The target is a thioredoxin domain-containing protein from Mycoplasmopsis.

Target sequence: MKEVIWKEIEPIIYNEHNKDTIYFLEFISKWNQEWKVMNKIIQKVEEYFKNNNKVVFLQIDADESSLFNNLNSNFEVIRIPTHIIMVNKKIIFKGYDNYPKEIFIDVITNILN

Starting binder sequence: SVLDELEKLLDKLEKLVKKKDLKAVKKAIKKIKKKLDKALDKVLKEIKKAKKENPEAPESPEAKKVRKLMERFTDIQKENYDVEQEILEEEQ

Computed backbone of the complex, before any changes:
Amino acid sequence: MKEVIWKEIEPIIYNEHNKDTIYFLEFISKWNQEWKVMNKIIQKVEEYFKNNNKVVFLQIDADESSLFNNLNSNFEVIRIPTHIIMVNKKIIFKGYDNYPKEIFIDVITNILN
Amino acid sequence: SVLDELEKLLDKLEKLVKKKDLKAVKKAIKKIKKKLDKALDKVLKEIKKAKKENPEAPESPEAKKVRKLMERFTDIQKENYDVEQEILEEEQ
């Protein structure tokens, strides 16, 4: 999963040229290791979509993002990990902690169809 | 109140981190996370309802208290992470 800086990637995600790109955003931290279990699951989801260039997986340090603990942000990055799937400037899925890969695959597949 | 209980649990957690009682810290973090998650879920529902009625709705006093508890819990967890790294370095 590609590691990015939120400030640098945010304008790319909201660019009109990328309106059809599905972004899977994973917010993590150094001080909380619980995201590592989910990281392995998300790597399997990334492998499932490896031949689809419209599906992009990004890992973001929540502390560096300035989104962490912002209850007024639509991202609501209030836990580690936070999983966000978005397309066309809209958040389609927001979840915390543990999910099976099939949940993410289903969400992304529904957006593609 | 649930928020007062959380403040007391955070006070205890702080003491456990300073004592370097790593096992007790893990248990306390797990307990606080469960209780804080419930408080956050409640506050998020109220924020969403308020913003649906008025997109410019200000942060409520309860939401502010929950946010401050989250910040404190995070800071203590970061302090504990530093303690864990110090212990690992001393064992080297």

All structures and binding effects described here come from computation rather than measurement.

With Thr74Asn/Gln77Val/Lys78Trp, the binder likely ranks far below the parent sequence, the best design so far. In the parent, all three residues lie on the binder's third helix and pack against Trp31 in a target loop. Thr74 also meets the target's Phe68, and Lys78 forms a salt bridge with its Asp63, which tryptophan cannot do. The mutant has no reliable modelled pose, and the loss cannot be assigned to any single replacement.

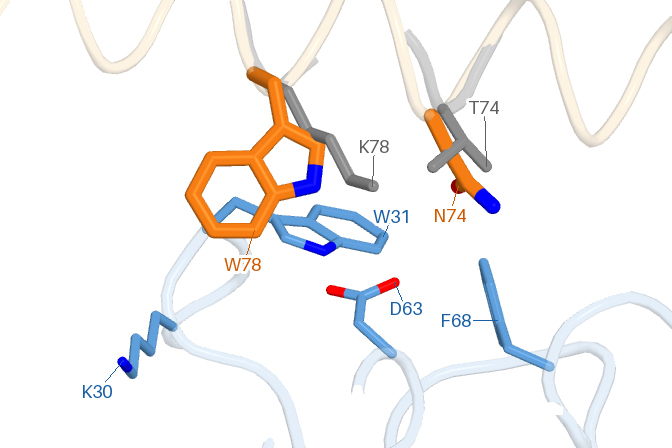
Lys78Trp and Thr74Asn laid onto the parent's pose near target Lys30, Trp31, Asp63 and Phe68, with old side chains gray, new ones orange and target residues blue. Only one of the repeated predictions is pictured each time, with dashes for its possible hydrogen bonds; the text goes by what most predictions agree on, which may be fewer bonds.

Lys33Arg/Asp37Trp/Glu71Lys is probably a worse binder than the parent. On the binder's second helix, Lys33 pairs with the target's Glu34 and Asp97, and Asp37 with its Arg79; Glu71, on the third helix, only grazes the target's Asn69. Arginine preserves the charge at 33, whereas tryptophan at 37 exchanges an acid for a bulky neutral ring. Losing that salt bridge is a plausible cause, although the replacements are not separated and the mutant's placement is uncertain.

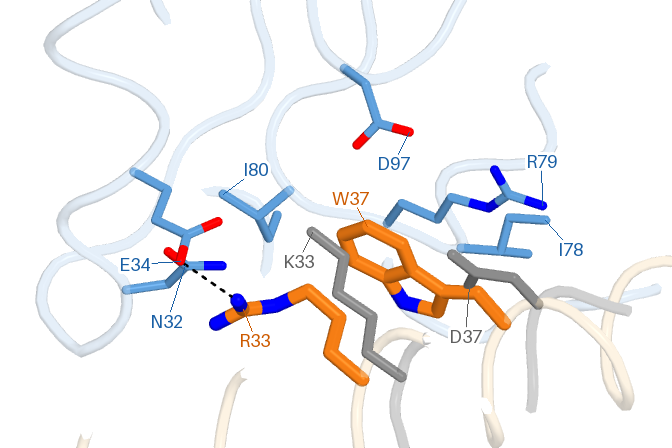
Asp37Trp and Lys33Arg with target Glu34, Ile78, Arg79 and Asp97.

What Thr74Ile does to predicted binding is essentially nothing. Isoleucine is branched like threonine and packs on the same target aromatics, Trp31 and Phe68, so the hydroxyl appears dispensable. Elsewhere, binder Leu40 gains contact with target Arg79, while binder Met70 loses contact with target Asn69. The parent sequence is retained.

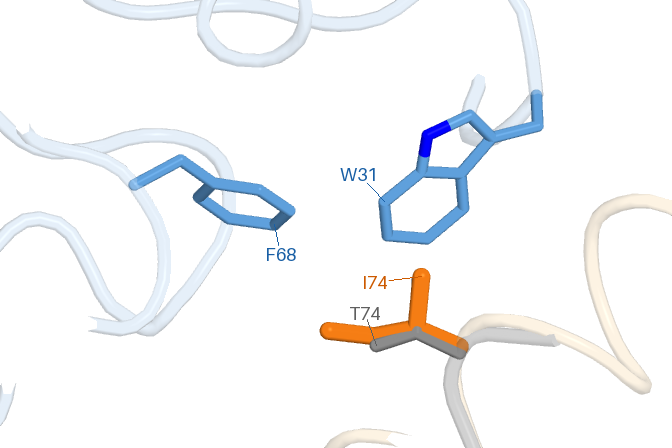
Thr74Ile with target Trp31 and Phe68.

Against the parent sequence, Tyr81Met likely loses on binding. Tyr81, farther along the binder's third helix, rests against the target's Lys30 and Trp31. A flexible methionine may substitute poorly for the flat, polar-tipped ring, but the mutant's pose is too uncertain to show this.

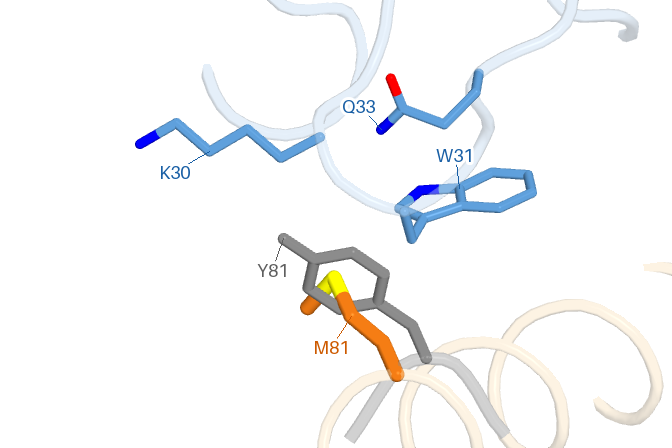
Tyr81Met with target Lys30, Trp31 and Gln33.

Leu40Trp is predicted to leave the binder's hold on the target looser. Leu40, on the second helix, makes an aliphatic contact with Ile78 in a target loop. The much larger indole may not fit that space, an inference from size alone, since the mutant has no dependable arrangement on the target.

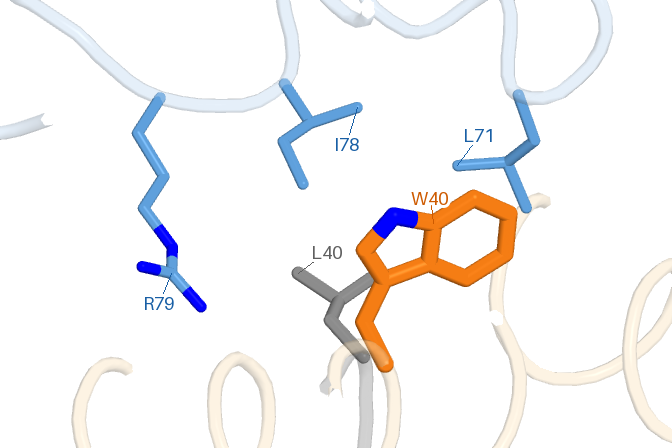
Leu40Trp laid onto the parent's pose near target Leu71, Ile78 and Arg79.

In terms of binding, Tyr81Leu presumably makes the binder inferior to the parent. The ring that lies against the target's Lys30 and Trp31 again gives way to a nonpolar, nonaromatic side chain, and again no trustworthy pose emerges. Hydrophobicity alone seems insufficient at binder position 81.

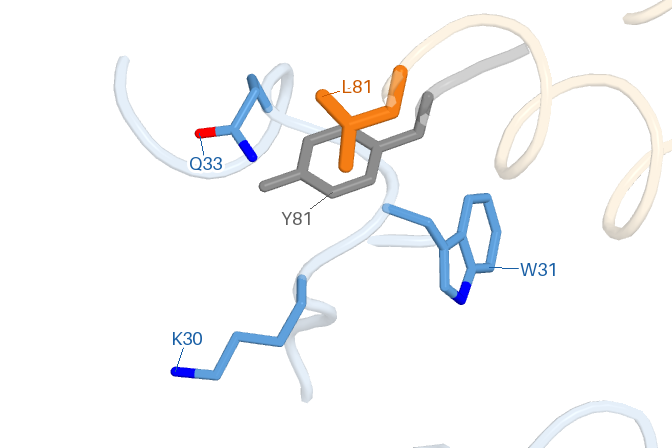
Tyr81Leu with target Lys30, Trp31 and Gln33.

With Lys33Gly/Leu40Gly/Glu71Phe, the binder is expected to rank far below the parent. The glycines remove the side chains that pair with the target's Glu34 and Asp97 and pack on its Ile78, and glycine also tends to destabilize helices. Phenylalanine puts a ring where Glu71 only brushed target Asn69. Any of these could contribute, and the complex is not modelled with confidence.

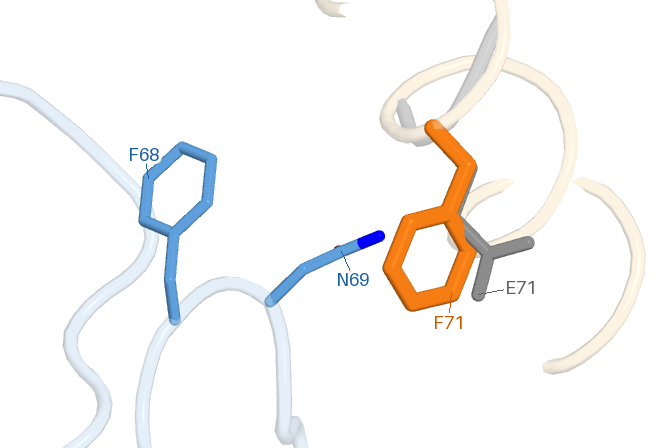
Glu71Phe laid onto the parent's pose near target Phe68 and Asn69.

Met70Ile probably gives a weaker binder than the parent. From the third helix, Met70 reaches the target's Asn69, Leu71 and Ile78. Isoleucine is also hydrophobic, but it branches next to the backbone, and that stiffer shape may suit these loop residues poorly. The mutant's own contacts remain unresolved.

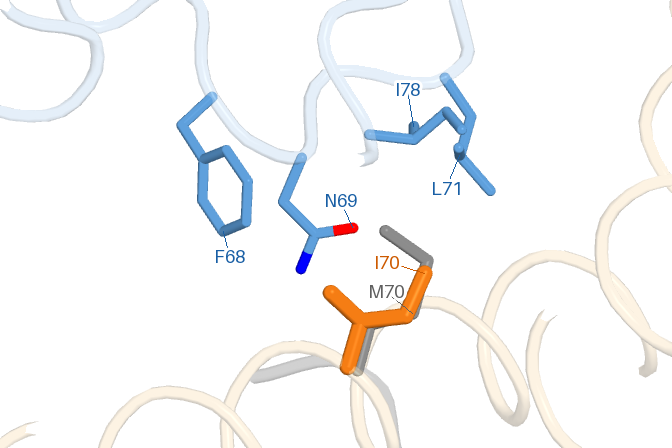
Met70Ile with target Phe68, Asn69, Leu71 and Ile78.

The predicted effect of Leu44Lys on binding is negligible. Leu44, on the binder's second helix, packs against the target's Glu76 and Ile78, whereas lysine forms a salt bridge with Glu76. Binder Lys48 also ceases to lie close to the like-charged target Lys94. The electrostatic gains may simply offset the lost packing, and the parent keeps its leucine.

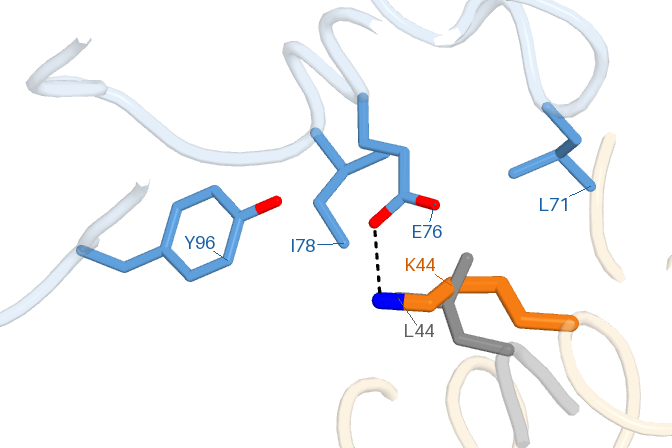
Leu44Lys with target Leu71, Glu76, Ile78 and Tyr96.

Against the parent, Leu40Ile likely wins on binding. Where leucine packs on the target's Ile78, isoleucine only skims Ile78 and Leu71, so closer packing does not explain the gain. Binder Lys48 is no longer near target Lys94, but that also happens with Leu44Lys, to no net benefit. Together with the tryptophan mutant, the result suggests that position 40 prefers a modest aliphatic side chain. Leu40Ile enters the parent sequence.

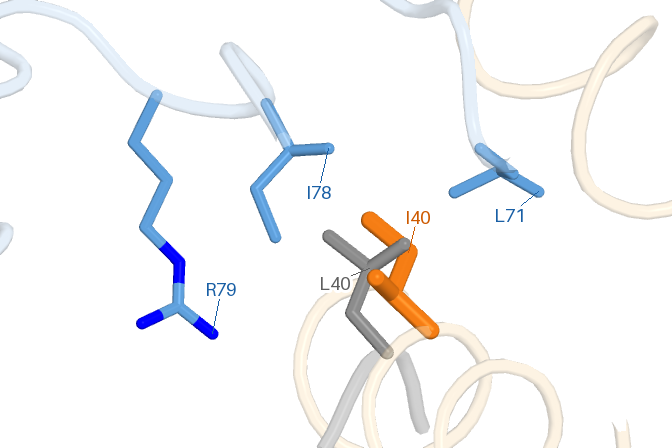
Leu40Ile with target Leu71, Ile78 and Arg79.

Ile40Phe/Ile47Trp/Lys51Arg leaves the computed hold on the target much looser. All three sites are on the binder's second helix: Ile40 lightly meets the target's Leu71 and Ile78, Ile47 packs on Leu71, and Lys51 donates a hydrogen bond to the backbone of target Asn72. Each replacement adds bulk, so crowding is a reasonable guess, though no credible pose is available to confirm it.

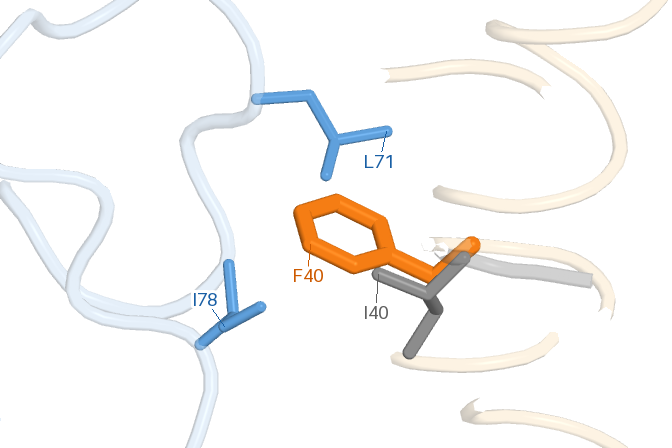
Ile40Phe laid onto the parent's pose near target Leu71 and Ile78.

Ile47Tyr/Lys51Arg/Tyr81Trp presumably makes the binder far inferior to the parent in binding. It enlarges the side chains facing the target's Leu71 and Asn72, as well as the ring against its Lys30 and Trp31. The mutant cannot be placed reliably. It shares Lys51Arg and an aromatic residue at 47 with the preceding mutant, which casts suspicion on both features without isolating either.

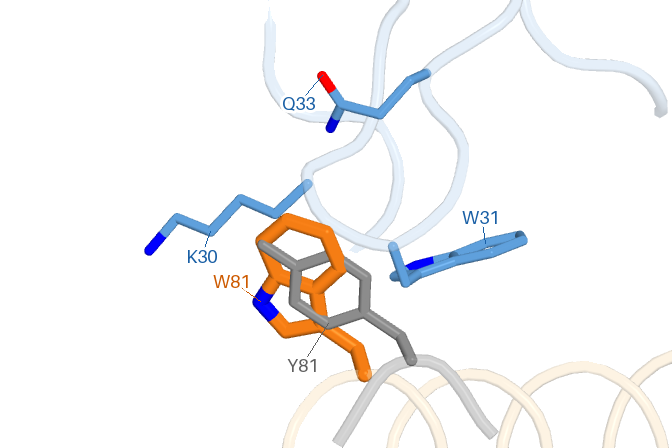
Tyr81Trp with target Lys30, Trp31 and Gln33.

With Asp41Asn, the binder likely ranks above the parent. Asp41, on the second helix, forms a salt bridge with the target's Arg79; the neutral amide gives this up and merely grazes target Ile78. Meanwhile the neighboring binder Ile40 settles against Ile78. That packing may be worth more than the ion pair, particularly as binder Asp37 already offers Arg79 an acid. Asp41Asn is carried forward.

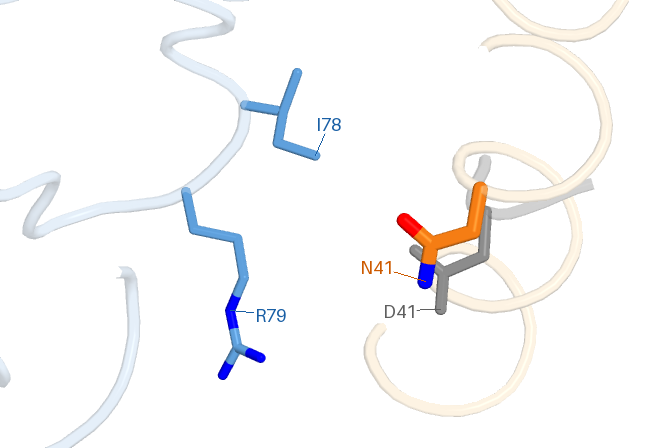
Asp41Asn with target Ile78 and Arg79.

Met70Tyr/Glu71Leu/Thr74Ser is probably a much worse binder than the parent. Tyrosine brings a rigid ring to where Met70 fits against the target's Asn69, Leu71 and Ile78, and leucine replaces the peripheral Glu71. Thr74, which in this parent also hydrogen-bonds to target Asn69, loses a methyl group that may help it pack on Trp31 and Phe68. With the pose in doubt, these effects cannot be disentangled.

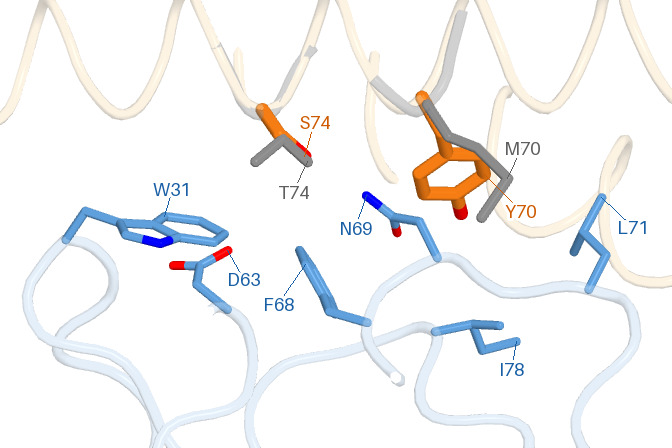
Met70Tyr and Thr74Ser laid onto the parent's pose near target Trp31, Asp63, Phe68, Asn69, Leu71 and Ile78.

What Met70Asn/Thr74Ile/Asn80Asp does to predicted binding is improve it. Asn70 gives up methionine's packing on the target's Leu71 and Ile78, but hydrogen-bonds to Asn69 and stays packed against it. Ile74 cannot make threonine's hydrogen bond to Asn69, and instead packs on that residue along with Trp31 and Phe68. Binder position 80 has no steady target contact before or after.

Elsewhere, binder Lys51 packs on target Asn72 and bonds to its backbone, although binder Lys48 again approaches target Lys94. Positions 70 and 74 seem to exchange polar and nonpolar roles. Thr74Ile alone was neutral in an earlier parent, and no single replacement can be credited here. All three join the parent sequence.

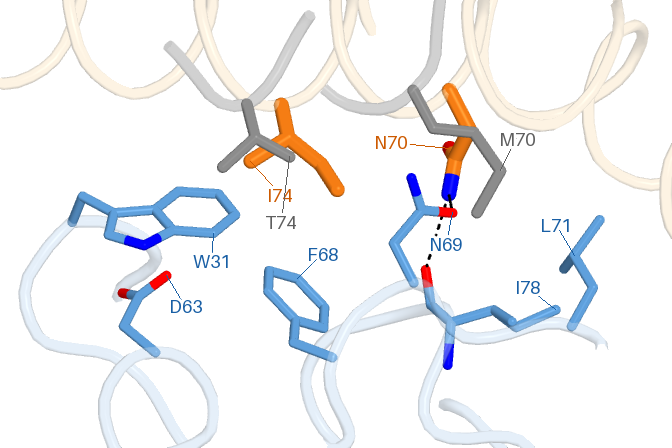
Thr74Ile and Met70Asn with target Trp31, Asp63, Phe68, Asn69, Leu71 and Ile78.

Against this parent, Tyr81Asn likely ties on binding. Asparagine keeps the contact with the target's Trp31 but not with Lys30. Binder Phe73 gains packing on target Arg79, and binder Lys33 loses its salt bridge with target Glu34. A ring at 81 is thus not indispensable here. Polarity may be what asparagine shares with tyrosine and methionine and leucine lack, though those mutants had a different parent. Tyr81 stays.

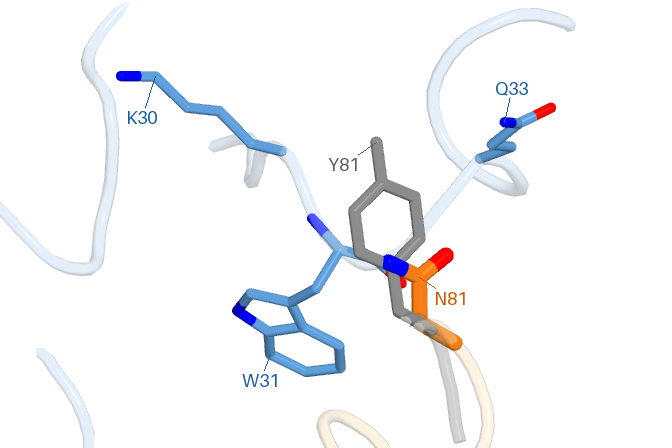
Tyr81Asn with target Lys30, Trp31 and Gln33.

Glu71Lys is expected to leave the binder's hold on the target tighter. Either side chain makes only glancing contact with the target's Asn69, so the local contacts do not explain the gain. The differences lie elsewhere: binder Asp37 hydrogen-bonds to target Tyr96, Lys51 adds a hydrogen bond to target Asn72, and Phe73 packs on target Arg79, while Lys33 parts from target Glu34. The charge reversal may subtly shift how the helices sit. Its earlier appearance in a weaker mutant probably reflects the accompanying replacements or the different parent. Glu71Lys is kept.

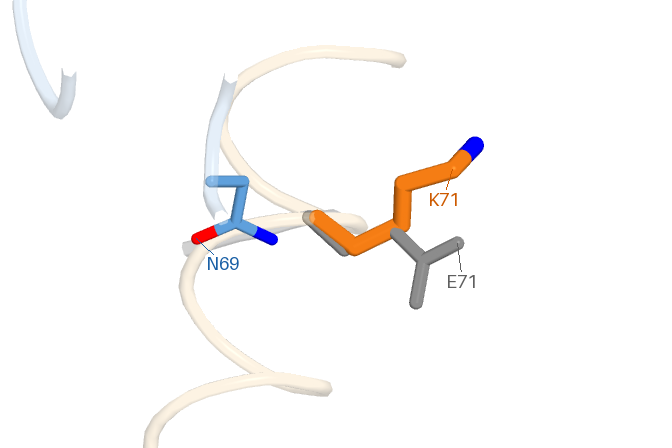
Glu71Lys with target Asn69.

The best design overall carries Leu40Ile/Asp41Asn/Met70Asn/Glu71Lys/Thr74Ile/Asn80Asp. It is predicted to bind far better than the starting design, and its interface is modelled with confidence.

Final binder sequence: SVLDELEKLLDKLEKLVKKKDLKAVKKAIKKIKKKLDKAINKVLKEIKKAKKENPEAPESPEAKKVRKLNKRFIDIQKEDYDVEQEILEEEQ

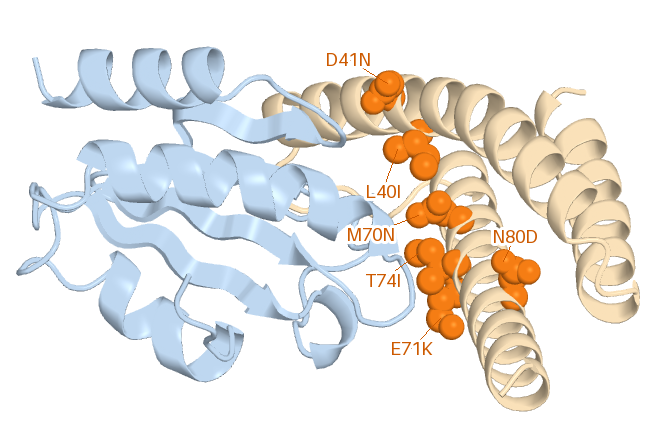
The final complex, with the target pale blue, the binder pale orange and side chains that differ from the start shown as orange spheres.

The predictions favor a binder that lays two helices across the target's loops. On the second helix, Ile40, Leu44 and Ile47 supply medium-sized aliphatic groups for the target's Ile78 and Leu71, with lysine tolerated at 44 beside target Glu76. Polar residues flank them: Lys33 pairs with target Asp97, Asp37 with Arg79 and Tyr96, Lys48 with Glu76, and Lys51 with Asn72. Neutral asparagine is preferred to aspartate at 41, despite the forfeited salt bridge.

On the third helix, Ile74, Gln77, Lys78 and Tyr81 gather around the target's Trp31, with Ile74 also covering Phe68 and Lys78 pairing with Asp63. The favored combination places a small amide at 70, hydrogen-bonded to target Asn69 and Arg79, next to a branched hydrophobic residue at 74. Lysine is preferred to glutamate at 71, while Phe73 packs on target Arg79 and Arg67 meets target Asn69 and Leu71.

The predictions disfavor tryptophan at 40, isoleucine at 70, and methionine or leucine at 81. On the weaker evidence of combined replacements, they also argue against glycines in the second helix and new aromatic bulk at 37, 47, 70 or 78. This surface appears to reward side chains of fitting size and polarity more than added hydrophobic mass.